The target is a DUF3224 family protein from Burkholderiales.

Target sequence: MLAFGTVKLKGMDEKFDQNTGLTRSLVNHRYNGDIDAEARFECLTYAPCANTASFVGLEYLSGRIGGRTGGFILQHVGSIKAGRYESTLNVLSGSGTGDLAGIRGHGCTTWDGGAEQSSQVLLEYTFE

Starting nanobody, numbered sequentially along the chain: QVQLQESGGGLVQAGGSLRLSCAASGRTFSRYAMGWFRQAPGKEREFVAAISRFGLYTKYVDSVKGRFTISRDNSKNTVYLEMNSLKPEDTAVYYCGAIEGPSFDEIKAEDVEYWGQGTQVTVSS

The two are predicted to dock like this:
Amino acid sequence: MLAFGTVKLKGMDEKFDQNTGLTRSLVNHRYNGDIDAEARFECLTYAPCANTASFVGLEYLSGRIGGRTGGFILQHVGSIKAGRYESTLNVLSGSGTGDLAGIRGHGCTTWDGGAEQSSQVLLEYTFE
Amino acid sequence: QVQLQESGGGLVQAGGSLRLSCAASGRTFSRYAMGWFRQAPGKEREFVAAISRFGLYTKYVDSVKGRFTISRDNSKNTVYLEMNSLKPEDTAVYYCGAIEGPSFDEIKAEDVEYWGQGTQVTVSS
Repeated sequence: MLAFGTVKLKGMDEKFDQNTGLTRSLVNHRYNGDIDAEARFECLTYAPCANTASFVGLEYLSGRIGGRTGGFILQHVGSIKAGRYESTLNVLSGSGTGDLAGIRGHGCTTWDGGAEQSSQVLLEYTFE
Repeated sequence: QVQLQESGGGLVQAGGSLRLSCAASGRTFSRYAMGWFRQAPGKEREFVAAISRFGLYTKYVDSVKGRFTISRDNSKNTVYLEMNSLKPEDTAVYYCGAIEGPSFDEIKAEDVEYWGQGTQVTVSS
């Protein structure tokens, strides 16, 4: 099954840790499209230079995908480069709740540097 | 330590545009979220706009949404405020500020660790 959507950033807390050089962020996301959900993304980011960064994080989604209601967790591994954002997504096995129990999947997010804090998401998913 | 210097203020007619710049000195610019604040005569300094450390999230006061755009260039240690469709009510001294660890829903002047000197923006009818 294939889901397309958009992701908009709706809130953020961030804190730089000078001891590690990592930034910890808590980000609220809103998904629209084939994924219709509220989400909370917790990530760690490392920036080796001014316009390049790598991040990892876990995102809890609560809402609907393909007409099924529930929650699940997406793992993100991604980068920010020259104002472009991309991540690889994996559904964490066992994280599905409600009608999303048994969800598995993988996908990506991308943003080409538009003025809106809105990215495109593609998720390929199944149920075990 | 961060030192901040605003520029780009001036006199403009209502409906006009200005672009403010804020140059930061030192290597610590990329450690901070950045904000713009303004202070009109006889009023307290108020929040205008903020941008997250990597530019992925922005927040605006409602009165400037759709007219002002905050951006940053971490390679130049600079934050910008593009101001369009200016109104006499936008007349103020504009300050940039470096903010550590913000919650973007609750940014206040008290959250600013380092301030710039300010630049005057005057919008005439």

Every structure and binding outcome here is a computed prediction, with no measurement behind it.

The first design pairs T58A in CDR2 with G101N in CDR3. The binder's Thr58 hydrogen-bonds to target Gln117, while Gly101 only grazes target Glu14 and Lys15. With both mutations, engagement is predicted to improve, so this becomes the working design. Ala58 reaches Gln117 through its backbone, and Asn101 packs on Lys15 and hydrogen-bonds to the backbone of target Phe16. Binder Arg53 also gains a salt bridge with Glu14. Asparagine's amide suits an exposed strand backbone, though either mutation could be responsible.

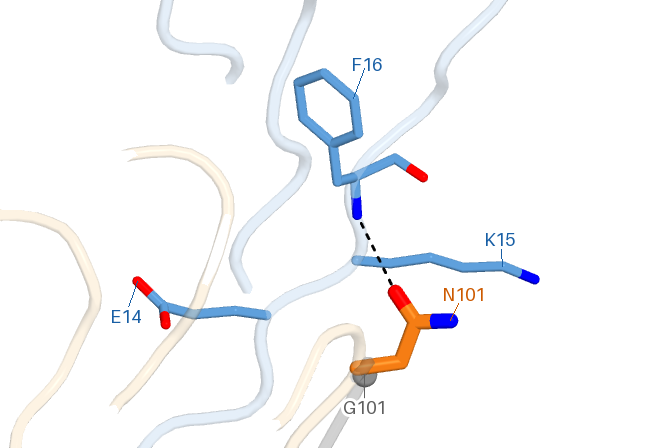
G101N beside target Glu14, Lys15 and Phe16, with the old residue gray, the new one orange and the target blue. Each close-up shows one of several predicted models, with close polar atoms joined by dashes; a bond that most other predictions lack is treated as absent in the text.

Next come R53W, L56H and S103N. Binder Arg53 pairs with target Glu14, Leu56 rests on target Ile80, Tyr85 and Trp111, and Ser103 hydrogen-bonds to target Asp13. What this trio does, basically, is cut predicted binding sharply. Trp53 reaches target Thr45 and Ala47 but cannot form the salt bridge, His56 shifts to target Met12, and Asn103 merely packs on Asp13. Losing a charge pair while uncovering a hydrophobic patch is the likely cost.

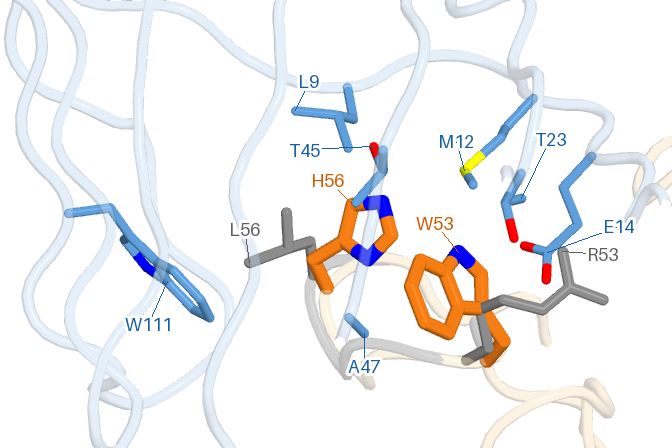
R53W and L56H, with target residues including Met12, Glu14, Thr45, Ala47 and Trp111.

G55I and D105V replace binder residues that only brush the target, Gly55 at Trp111 and Asp105 at Gly11. In the modelled complex, the pair reduces affinity. Ile55 packs on target Gly83, Val105 makes no lasting contact, and binder Leu56 loses Trp111. A branched side chain may distort a CDR2 turn that relies on glycine's flexibility.

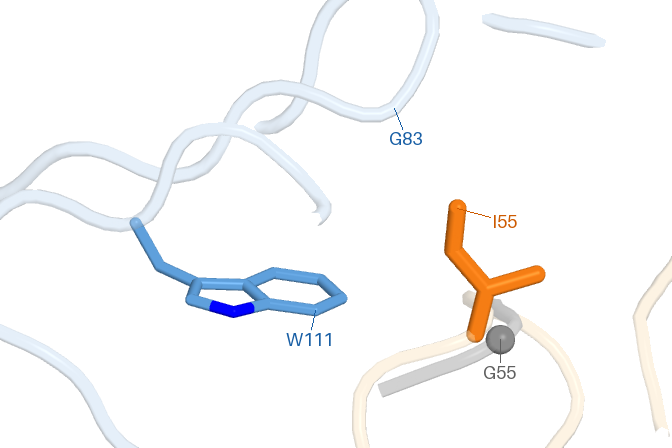
G55I near target Gly83 and Trp111.

F104S and D105Y alter adjacent CDR3 positions. Binder Phe104 packs on target Met12 and shares a backbone hydrogen bond with it, while Asp105 lies at the margin. Applied together, they yield a much looser predicted binder. Ser104 keeps the backbone bond and adds polar contacts with Met12 and target Asp13, and Tyr105 hydrogen-bonds to target Asn28. Those bonds may be a poor exchange for a large nonpolar group against methionine.

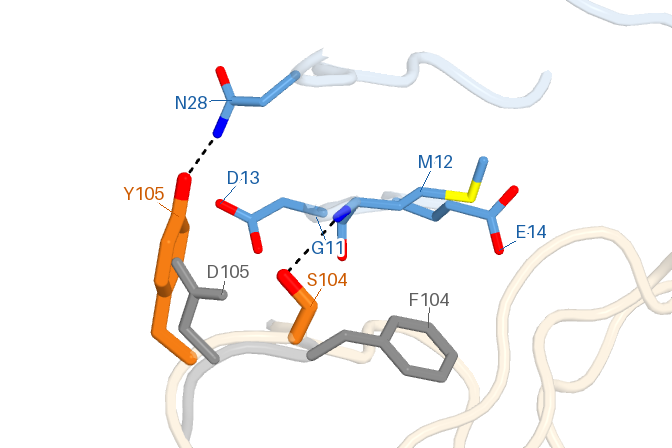
F104S and D105Y, with target Gly11 through Glu14 and Asn28.

F104L changes the same Met12 contact on its own. If tested, it should come out about level with the working design, which stays unchanged. Leu104 keeps both the packing and the backbone bond, suggesting that hydrophobic bulk matters here more than an aromatic ring.

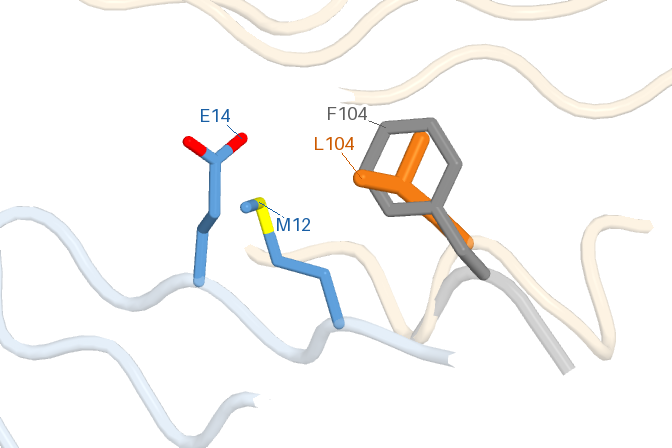
F104L beside target Met12 and Glu14.

F54L makes the same swap in CDR2, where binder Phe54 covers target Thr23, Thr45, Ala47, Ala53 and Ile80. Its effect on predicted binding is roughly neutral, and it is not kept. Leu54 only skims this surface, so the contacts don't explain why it does as well.

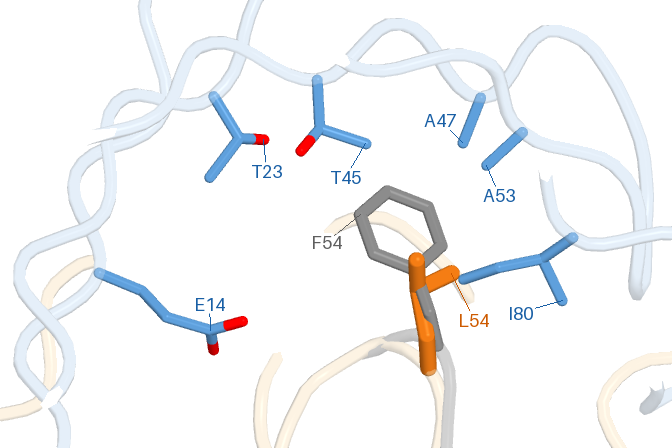
F54L, with target residues including Thr23, Thr45, Ala47, Ala53 and Ile80.

Another design combines F54S, L56I and Y57H. Binder Phe54 and Leu56 cover the surface around target Ile80, while Tyr57 lies along target Leu9 through Met12, touches Gln117 and hydrogen-bonds to the Lys10 backbone. If the binder takes on these mutations, engagement will likely be severely impaired. The prediction settles on no reliable binding position, leaving no new contacts to read. Stripping hydrophobic surface from CDR2 is a plausible cause.

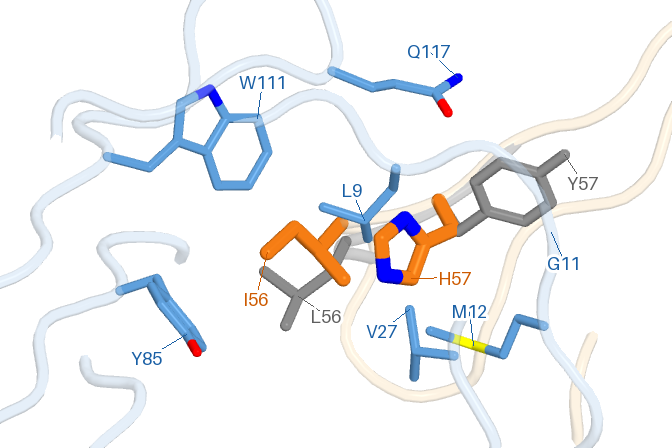
Y57H and L56I laid onto the earlier design's pose, with target residues including Leu9, Met12, Tyr85 and Trp111.

Then come R31I, G55L and A58H. Binder Arg31, in CDR1, packs on target Phe16, Gly55 sits near target Trp111, and Ala58 bonds through its backbone to target Gln117. What these mutations do is lower predicted binding. Ile31 still touches Phe16, Leu55 meets target Met12, and His58 packs on Gln117 without the hydrogen bond. Bulk at position 55 is again a suspect, although it has not been isolated.

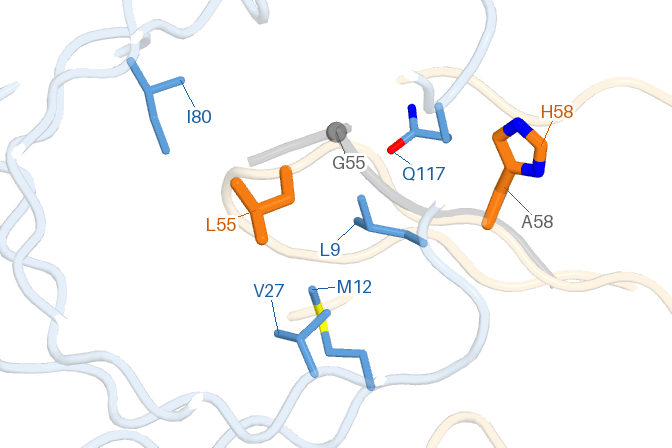
G55L and A58H, with the old binder laid onto the new pose, near target residues including Met12 and Gln117.

R53P, Y57W and N101T change the binder residues that hold target Glu14, Leu9 through Met12, and Lys15 and Phe16, respectively. This variant is predicted to reduce affinity greatly. No dependable pose emerges. Proline removes the charge that paired with Glu14 and restricts the backbone, which could contribute, but the three effects cannot be separated.

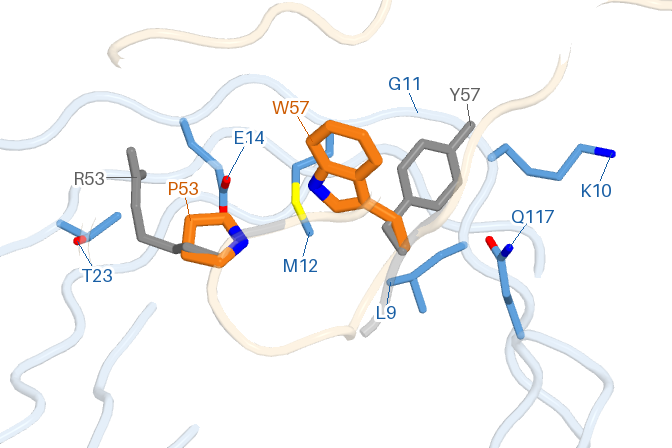
Y57W and R53P laid onto the earlier design's pose, with target residues including Leu9 through Met12 and Glu14.

P102I changes a CDR3 proline that packs on target Glu14 and shares a backbone hydrogen bond with it. Applied alone, it yields a tighter predicted binder and becomes the working design. Ile102 keeps the backbone bond, and binder Glu100 now packs on target Phe16. Isoleucine favors extended backbones, so it may help CDR3 lie along the target strand.

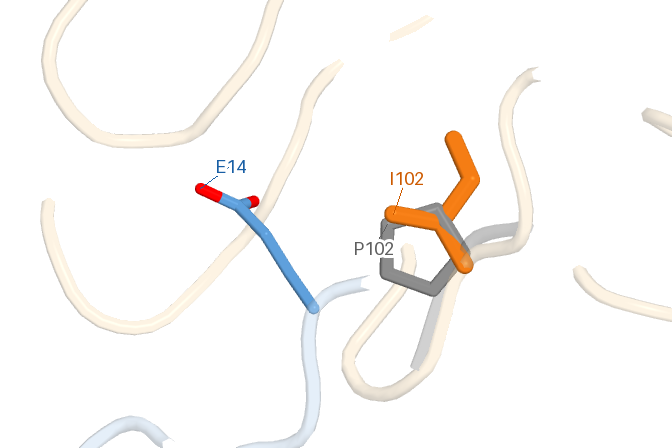
P102I beside target Glu14.

The next design brings Y57F, E100S and N101R. Binder Tyr57 bonds to the target's Lys10 backbone, Glu100 touches target Phe16 and hydrogen-bonds to Gln18, and Asn101 holds Lys15 and Phe16. If tested, it should fall far behind the working design. Phe57 loses the Lys10 bond, Ser100 lets go, and Arg101 turns to a salt bridge with target Asp13. Binder Ser103 and Phe104 lose their hydrogen bonds too. Replacing Asn101 may have unsettled CDR3 by more than a new charge pair can repay.

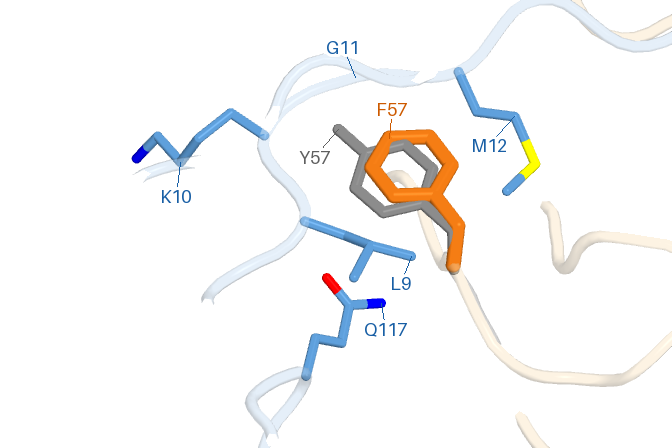
Y57F beside target Leu9 through Met12 and Gln117.

Y57R, E100T and S103P revisit the binder's contacts with target Leu9 through Met12, Phe16 and Gln18, and Asp13, respectively. Their combined effect on predicted binding is about neutral, so the working design stands. Arg57 packs on target Leu9, Met12 and Val27, while Thr100 and Pro103 make only glancing contact. Phe104 again loses its backbone bond, but binder Lys59 gains one to the Met12 backbone. That may compensate, and Asn101 is still present this time.

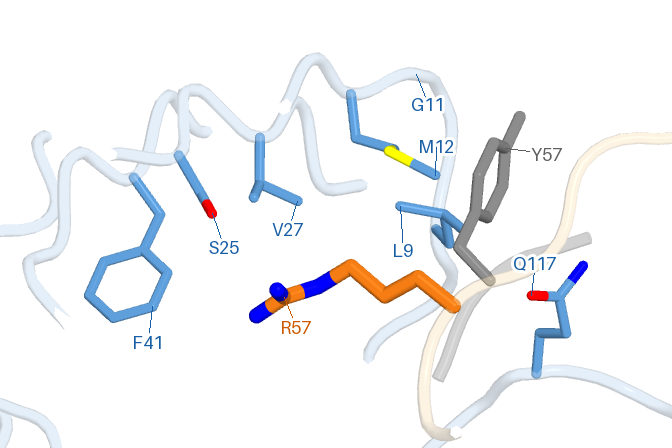
Y57R, with target residues including Leu9, Met12 and Val27.

S30Y, L56F and A109P span all three binding loops. Binder Ser30 and Ala109 have no stable target contact, and Leu56 now touches target Tyr85 and Trp111. With these mutations, engagement will likely be enhanced, and all three enter the working design. Tyr30 packs on target Ala47, Cys49 and Ala50, Phe56 takes in Ile80 along with Tyr85 and Trp111, and Pro109 stays clear. Binder Gly55 gains a backbone bond with target Ala115, while Tyr57 loses its Lys10 bond. The new rings probably bury more nonpolar surface, though no mutation can be credited individually.

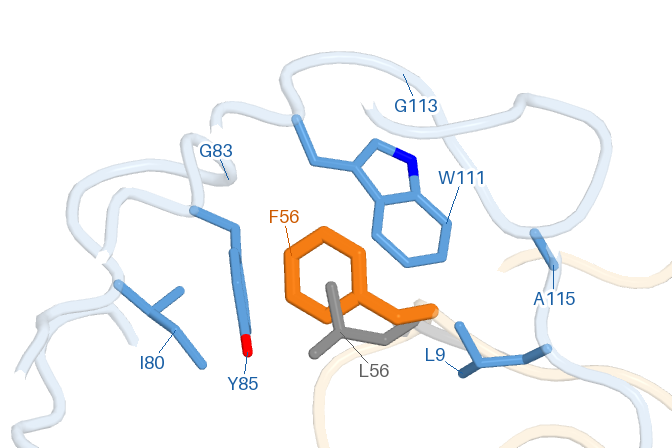
L56F among target residues including Ile80, Tyr85, Trp111 and Ala115.

F54Y and N101M follow. Binder Phe54 rests on target Thr45, Ala47, Ala53 and Ile80, and Asn101 still bonds to the target's Phe16 backbone. What the pair does is weaken predicted binding. Tyr54 keeps only Ala53 and Ile80, and Met101 packs on Glu14 and Phe16 without the hydrogen bond. The added hydroxyl may fit poorly on a largely nonpolar surface, and losing Asn101's amide may also hurt.

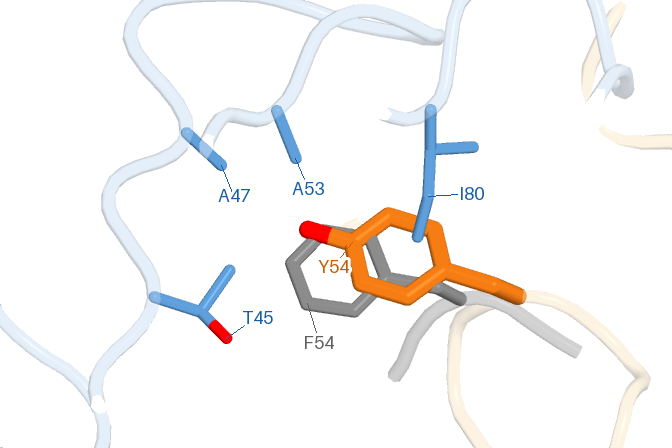
F54Y against target Thr45, Ala47, Ala53 and Ile80.

Y57F returns, now with E113D in CDR3. Binder Tyr57 packs along target Leu9 through Met12, and Glu113 makes no steady contact. In the modelled complex this change is about affinity-neutral, and it is not carried forward. Phe57 covers the same residues and Asp113 stays off the target. The tyrosine hydroxyl looks dispensable here, which suggests that the earlier drop with Y57F came from its companions.

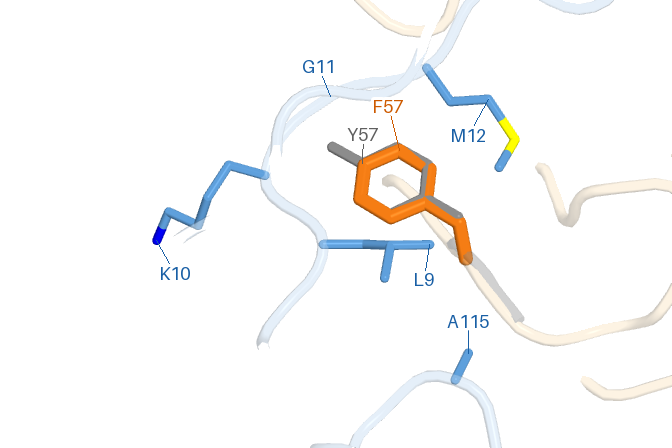
Y57F beside target Leu9 through Met12 and Ala115.

The best design overall carries S30Y, L56F, T58A, G101N, P102I and A109P. It is predicted to bind far better than the starting nanobody, with a confidently modelled interface.

Final sequence: QVQLQESGGGLVQAGGSLRLSCAASGRTFYRYAMGWFRQAPGKEREFVAAISRFGFYAKYVDSVKGRFTISRDNSKNTVYLEMNSLKPEDTAVYYCGAIENISFDEIKPEDVEYWGQGTQVTVSS

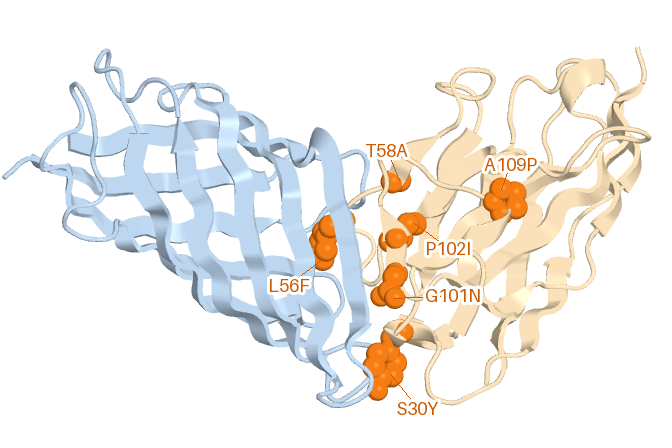
The final complex, with the target pale blue, the binder pale orange and the side chains that differ from the start as orange spheres.

Against this target, the predictions favor a CDR3 that runs along the strand from Met12 to Phe16. Binder Asn101 bonds to its backbone, isoleucine outperforms proline at 102, and position 104 suits a hydrophobe, either phenylalanine or leucine, against target Met12. In CDR2, they favor Arg53 opposite target Glu14, phenylalanine or leucine at 54, glycine at 55, and phenylalanine at 56 against target Ile80, Tyr85 and Trp111. Position 57 accepts tyrosine, phenylalanine or arginine near target Leu9 and Met12, and Tyr30 extends the interface to the target's Cys49 loop.

The predictions disfavor bulk at binder position 55, polar replacements at 54, 56 or 104, and giving up Arg53 or Asn101. Those warnings all come from combined mutations, so they are less certain than the results for F54L, F104L and P102I, each of which was tried alone.